# Single substitutions in a minibinder against an IS200/IS605 family transposase

The target is an IS200/IS605 family transposase from Bacteroidales.

Target sequence: MSHISLTYHIVWRTKFSHHTINVEHERDFYAYVYGFCKRKKCTLYRINSMPDHVHMCLELNPTIALSDFMKTLKQETSKWMKEHREWFPLFEAWGNGYVAFTYSTDARSNLINYIRNQKEHHRKVGFQKEIDKLLIKFKLDPNNNRFLDD

Starting binder sequence: MFDEAYDMIDDIGDYLDENYSEESTLAFLIREILEALYNLVEIVEETGINFPVKMILSYEDDDGNDRVEEYEIKTSEDYLSVLKSLMELVQ

Backbone model:
Amino acid sequence: MSHISLTYHIVWRTKFSHHTINVEHERDFYAYVYGFCKRKKCTLYRINSMPDHVHMCLELNPTIALSDFMKTLKQETSKWMKEHREWFPLFEAWGNGYVAFTYSTDARSNLINYIRNQKEHHRKVGFQKEIDKLLIKFKLDPNNNRFLDD
Amino acid sequence: MFDEAYDMIDDIGDYLDENYSEESTLAFLIREILEALYNLVEIVEETGINFPVKMILSYEDDDGNDRVEEYEIKTSEDYLSVLKSLMELVQ
């Protein structure tokens, strides 16, 4: 007998990308999300966060629409984080929206590894953006070697 | 095959940098999509993921209305079509 499986990679952020997910207590946040997912009969395979956004690999219960799941998740986690101001004193709200990708179940292991390494991925992206800013400051164009006027 | 796609990813990123503030949720979400699309070839080669791959972008537009965009990649040609749709979305 085959199982229907919906594996999602979901990303969302804090409001305005403010750095409000306290790294010292991110594991407490992950534990809360894990419990939420169990109560909804979803399987949380991996969660990782930066101070300003969250990556999650989830098997969604097929009886639940993704939009309803995310709405309730954001509402419940926002309430929970505000009830724990000693851990998340700067948390104010989630940003509106999310992006989700759906994959076949045979991609799950590689997706989990991709999410596990998200802190490194975002350091690489931030580093490249910072290098591009430095090149503009020194009047260099990284794409065509033209010097910008002062 | 993917050279054109990488050029389009760079063009969309440049457009976002020039036309959207760092506080824009839409720009953030599209950058996450671009990162995922950039890595998709590696993911397909490593995992044997079969198409289709579906992407769901949910955001609030400037008028405060909830918007949902869905994209499906069934072939490599869909890959370029999705990138064109994203550029149209931000312009």

All structures and outcomes here come from computational prediction, not from experiment.

## Round 1: I33F

Binder residue I33, in helix 2, rests against the target's V99 and F101. Replacing it with phenylalanine is predicted to be neutral relative to the reference, meaning the best design so far, which is now the starting sequence. The binder shifts, and F33 only grazes those two residues, so the larger side chain apparently adds no useful packing.

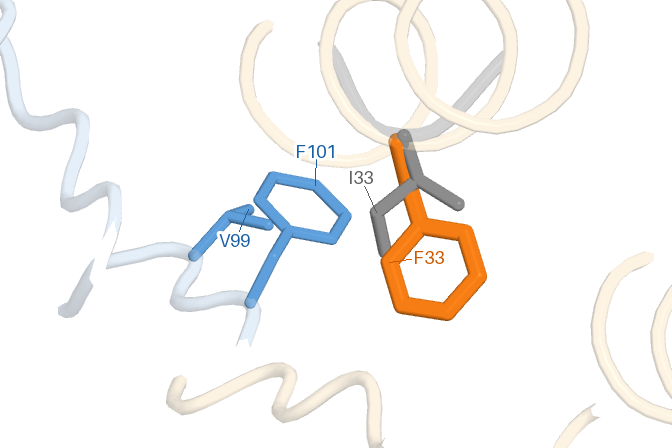
I33F beside target V99 and F101, with the old binder overlaid on the new pose, the old side chain gray, the new one orange and target residues blue. Throughout, dashed lines are the polar contacts of just the one model drawn; the discussion ignores those that don't recur across predictions.

## Round 2: I43V

This substitution trims a carbon from the binder's I43, a helix 2 residue with no consistent target contact. The variant ranks level with the reference. In a shifted pose, V43 just brushes target Y114, probably too lightly to matter.

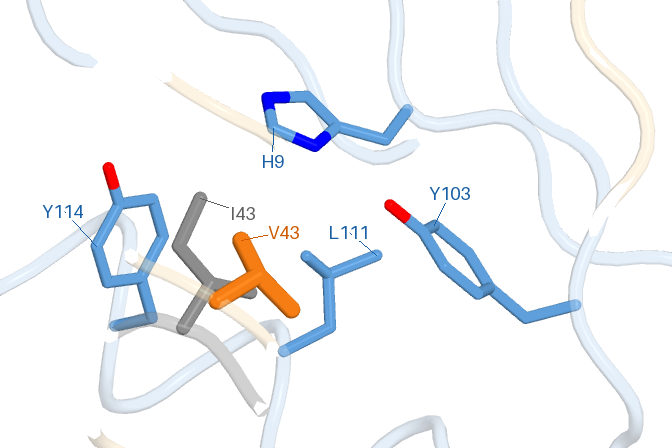
I43V in overlaid poses, with target H9, Y103, L111 and Y114.

## Round 3: I49L

The binder's loop residue I49 lies against target A107. Changing it to its isomer leucine leaves predicted binding about the same. L49 has no lasting target contact, which suggests that the contact with A107 contributes little here.

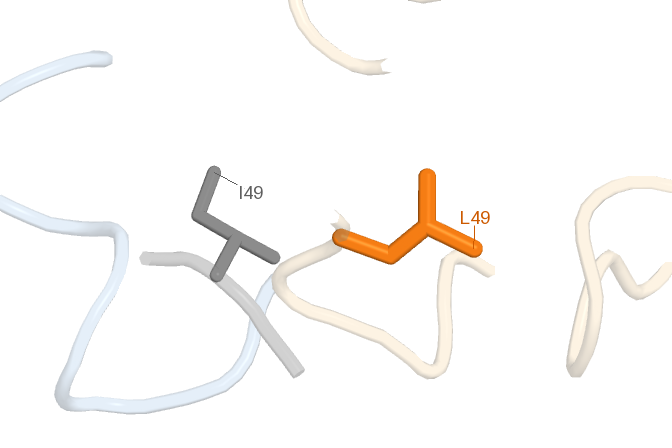
I49L in overlaid poses, with no target residue near enough to draw.

## Round 4: E46N

In binder helix 2, E46 has no regular partner on the target and becomes the shorter, uncharged asparagine. The computed effect is neutral. The pose moves and N46 forms a backbone hydrogen bond with target N110, with no evident net benefit.

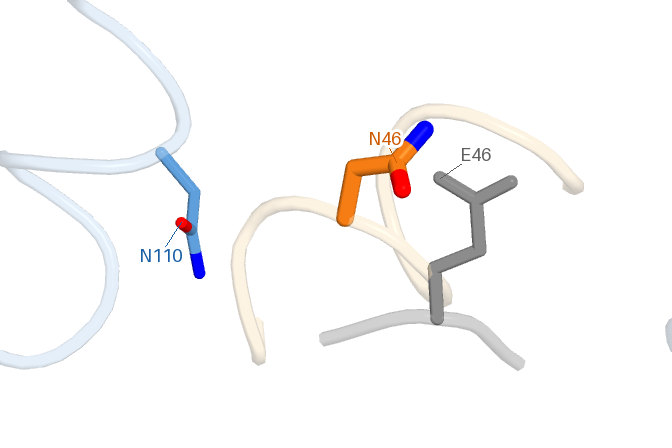
E46N in overlaid poses, with target N110.

## Round 5: E60T

E60, in binder strand 1, lies against target N96 and hydrogen-bonds to it. Threonine here ranks about the same as the reference. T60 makes a backbone hydrogen bond with N96, so one link to that residue may stand in for another.

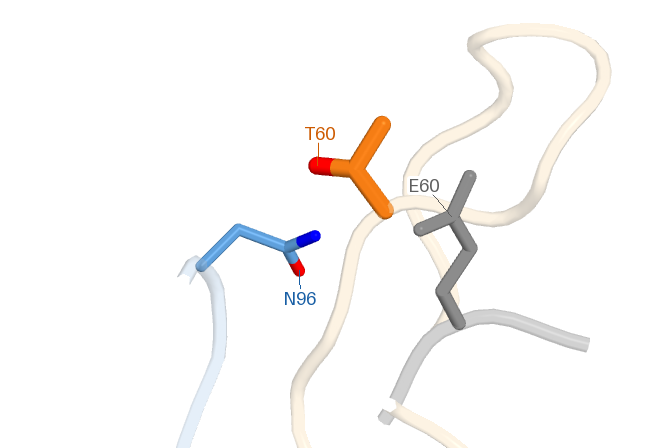
E60T beside target N96.

## Round 6: E23S

Serine replaces the binder's loop residue E23, which has a backbone hydrogen bond with target R13. Predicted binding is essentially unchanged. S23 retains the bond and also touches target F16, so the glutamate side chain seems dispensable.

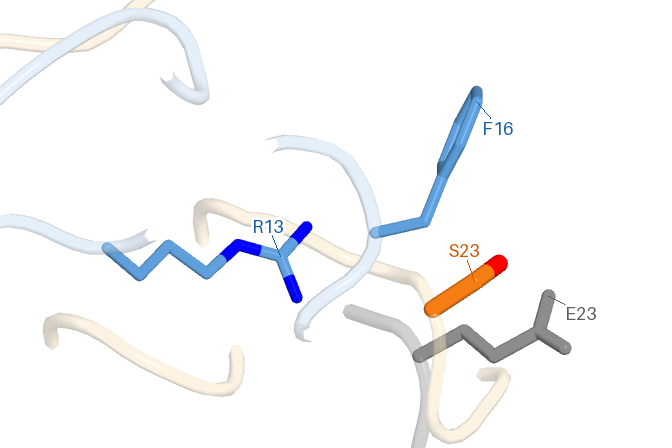
E23S with target R13 and F16.

## Round 7: D17Q

D17, in binder helix 1, makes only glancing contact with target K129. Substituting glutamine, which removes the negative charge, is predicted to be neutral. Q17 finds no stable partner, the pose shifts, and binder N39 loses its hydrogen bond to target Y114. Neither lost interaction appears decisive.

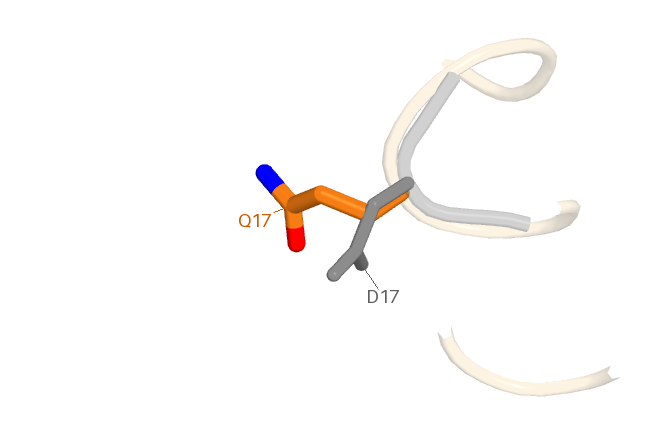
D17Q in overlaid poses, with no target residue within drawing range.

## Round 8: L29F

The binder's L29, in helix 2, sits against target G97, Y98 and V99. With phenylalanine there, the design is neither a better nor a poorer predicted binder, so the starting sequence remains the reference. F29 keeps all three contacts and reaches target W12 as the pose adjusts. The site seems to accommodate a ring without rewarding it.

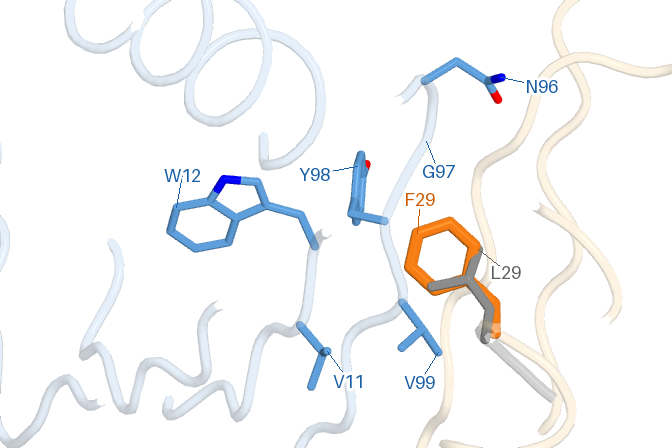
L29F with target residues including W12, G97, Y98 and V99.

## Round 9: T25E

T25, in binder helix 2, hydrogen-bonds to target R13 and is exchanged for the longer, negatively charged glutamate. The substitution is predicted to strengthen binding, and this variant becomes the reference.

E25 forms a salt bridge with R13, lies against target R13, G95 and N96, and hydrogen-bonds to the backbone of N96 and G97. Elsewhere, binder E35 gains contact with target V125. The likely advantage is that one carboxylate can both pair with arginine and accept hydrogen bonds from backbone amides, whereas threonine lacks the charge and the reach.

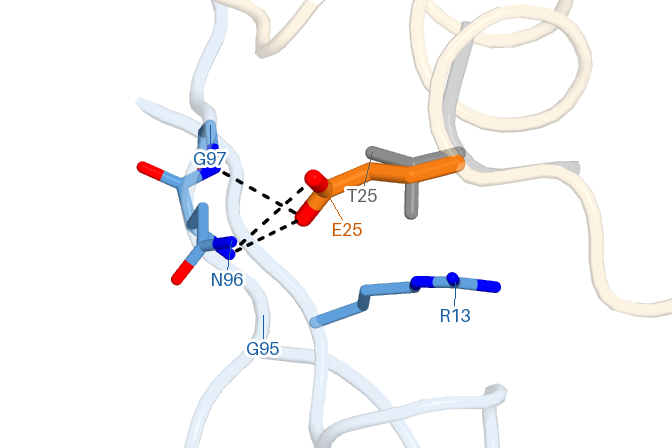
T25E with target R13, G95, N96 and G97.

## Round 10: K54H

K54, in binder strand 1, touches target T102 and pairs with it through a backbone-to-backbone hydrogen bond. Histidine in its place ranks alongside the reference and is not kept. Both interactions survive a shift in pose, although binder E35 leaves target V125. Strand pairing uses main-chain atoms, which probably explains the tolerance.

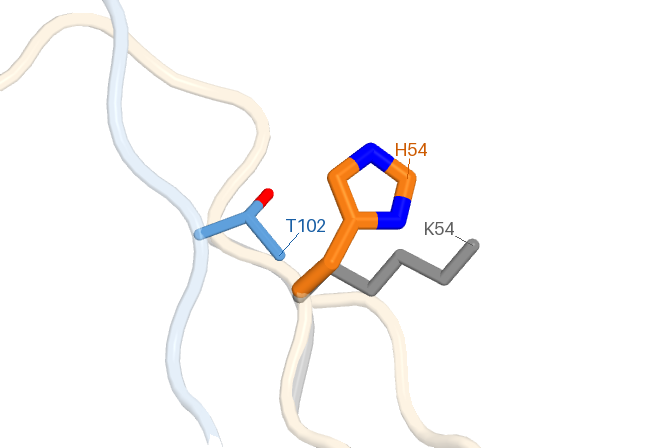
K54H in overlaid poses, with target T102.

## Round 11: N50H

The binder's loop residue N50 skims target S104. A histidine here is computed to be neutral, and the reference stands. H50 settles against target D106, while binder E35 again loses V125. These contacts may be minor, or they may offset each other.

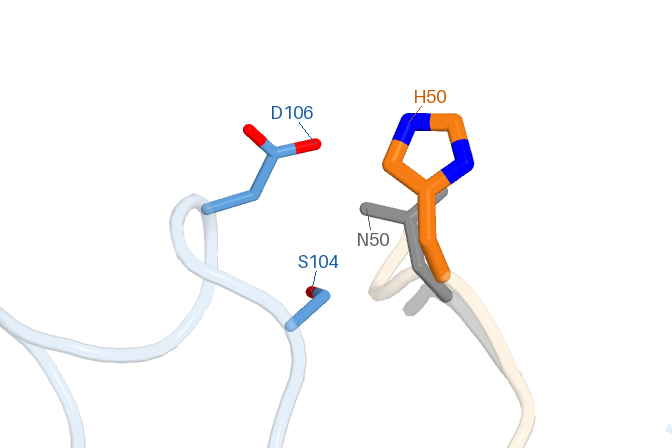
N50H in overlaid poses, with target S104 and D106.

## Round 12: M55I

M55, in binder strand 1, leans on target F101 and is changed to isoleucine. The result is a better predicted binder, so M55I joins T25E in the reference.

I55 touches the same F101, and binder E35 loses its contact with target V125, so the contacts do not explain the gain. One possibility is that isoleucine, being β-branched and less flexible than methionine, steadies the strand that pairs with the target.

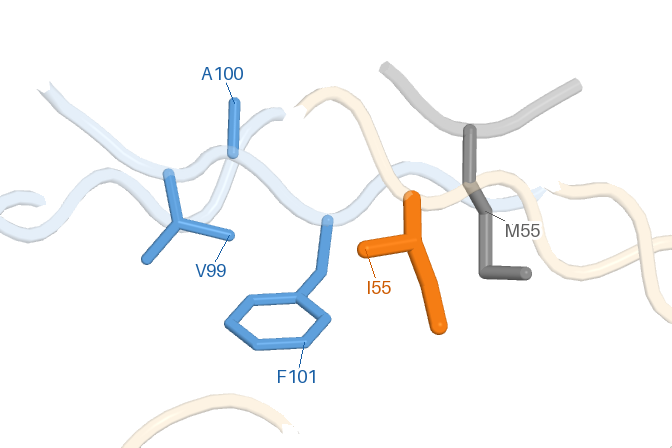
M55I with target V99, A100 and F101.

## Round 13: Y59L

Leucine replaces Y59, a residue of binder strand 1 in marginal contact with target G97. This is predicted to weaken binding, and tyrosine stays.

L59 meets target N96, but the pose shifts. Binder E25 loses its hydrogen bond to the N96 backbone, and binder E60 loses its own bond to N96. New backbone hydrogen bonds from binder E22 and S24 to target R13, and a contact between binder F28 and target W12, evidently do not compensate. The tyrosine may help position its neighbors despite making little contact itself.

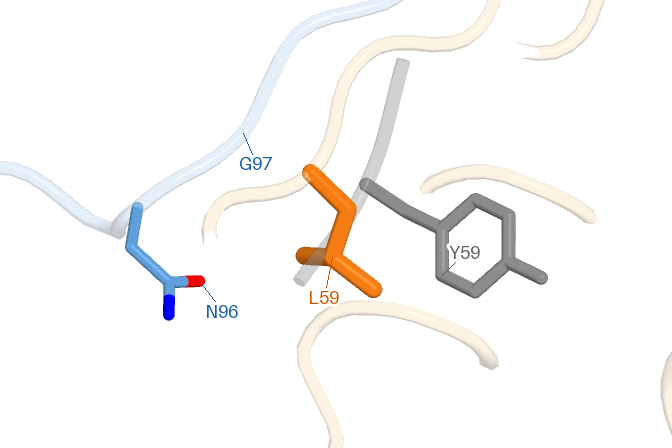
Y59L with target N96 and G97.

## Round 14: F51I

The binder's loop residue F51 only brushes target S104. Substituting isoleucine is computed to be favorable, and the reference now carries F51I alongside T25E and M55I.

In the shifted pose, I51 nestles against target Y103, A107 and L111. Helix 2 also gains contacts: binder N39 meets target F138, binder I43 meets target Y114, and binder E46 hydrogen-bonds to Y114. Binder I33, meanwhile, loses target F101. The compact side chain plausibly fits this hydrophobic patch better than the ring does, letting the neighboring helix engage as well.

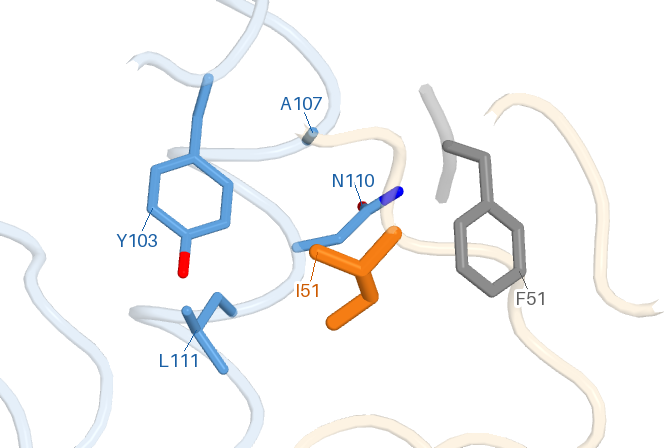
F51I with target Y103, A107, N110 and L111.

## Round 15: V53M

V53, in binder strand 1, rests on target Y103. Lengthening it to methionine makes no clear difference to predicted binding, so valine is retained. M53 reaches both Y103 and F101 of the target, and binder I33 regains F101. The added packing may be offset by the cost of ordering a more flexible side chain.

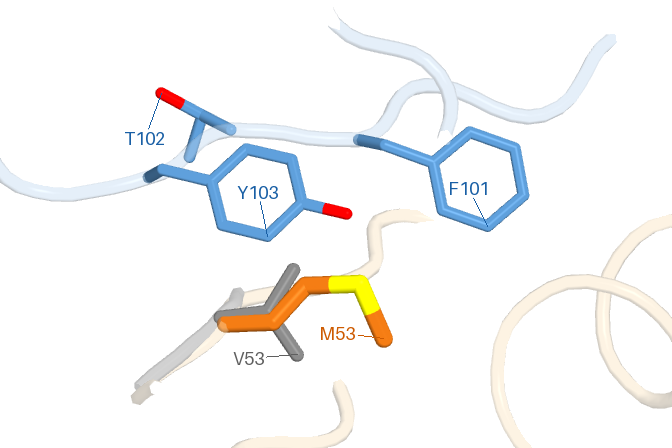
V53M with target F101, T102 and Y103.

## Round 16: F28T

F28, in binder helix 2, lies across target V11, R13 and H53 and is replaced by the small, polar threonine. The substitution is predicted to be strongly deleterious, and the reference is unchanged.

Of the three partners, T28 keeps only R13. Farther along the helix, the contacts that binder N39, I43 and E46 gained with F51I disappear, while binder I43 and I49 pick up target L134 and L111, respectively. The ring probably serves as an anchor, covering a surface that threonine cannot span.

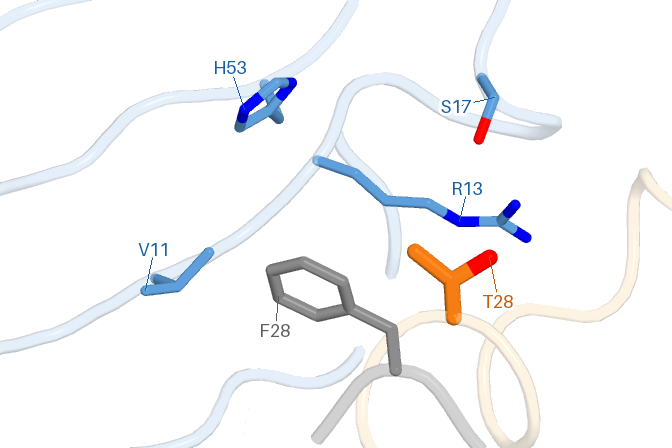
F28T with target V11, R13, S17 and H53.

## The design with T25E, M55I and F51I

The best design overall is the reference from round 14. With these three substitutions, it is a far better predicted binder than the starting design.

Final binder sequence: MFDEAYDMIDDIGDYLDENYSEESELAFLIREILEALYNLVEIVEETGINIPVKIILSYEDDDGNDRVEEYEIKTSEDYLSVLKSLMELVQ

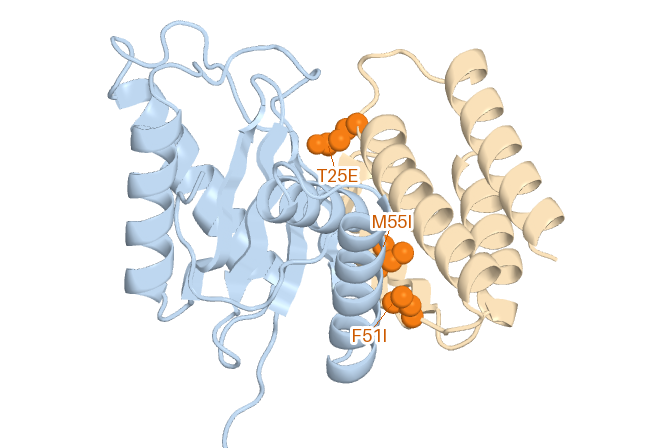
The whole final complex, with the target pale blue, the binder pale orange and the side chains changed by T25E, F51I and M55I as orange spheres.

## What this target wants from a binder

Around target R13, the predictions favor glutamate at binder position 25, where it pairs with the arginine and bonds to the backbone of target N96 and G97. They also favor a large hydrophobic side chain at binder position 28, where phenylalanine spans target V11, R13 and H53.

Along the target strand from Y98 to T102, the modelled interface relies on backbone pairing by binder positions 54, 56 and 58, flanked by hydrophobic side chains at 29, 33, 53 and 55. Isoleucine is preferred to methionine at 55, and to phenylalanine at 51, where it faces target Y103, A107 and L111.

The predictions argue against shrinking binder F28 to a small polar residue, and against trading Y59 for leucine, however peripheral that tyrosine looks. Extra bulk at binder positions 29, 33 or 53 brings no computed gain in the variants tried, so an added contact alone is not a reason to keep a substitution.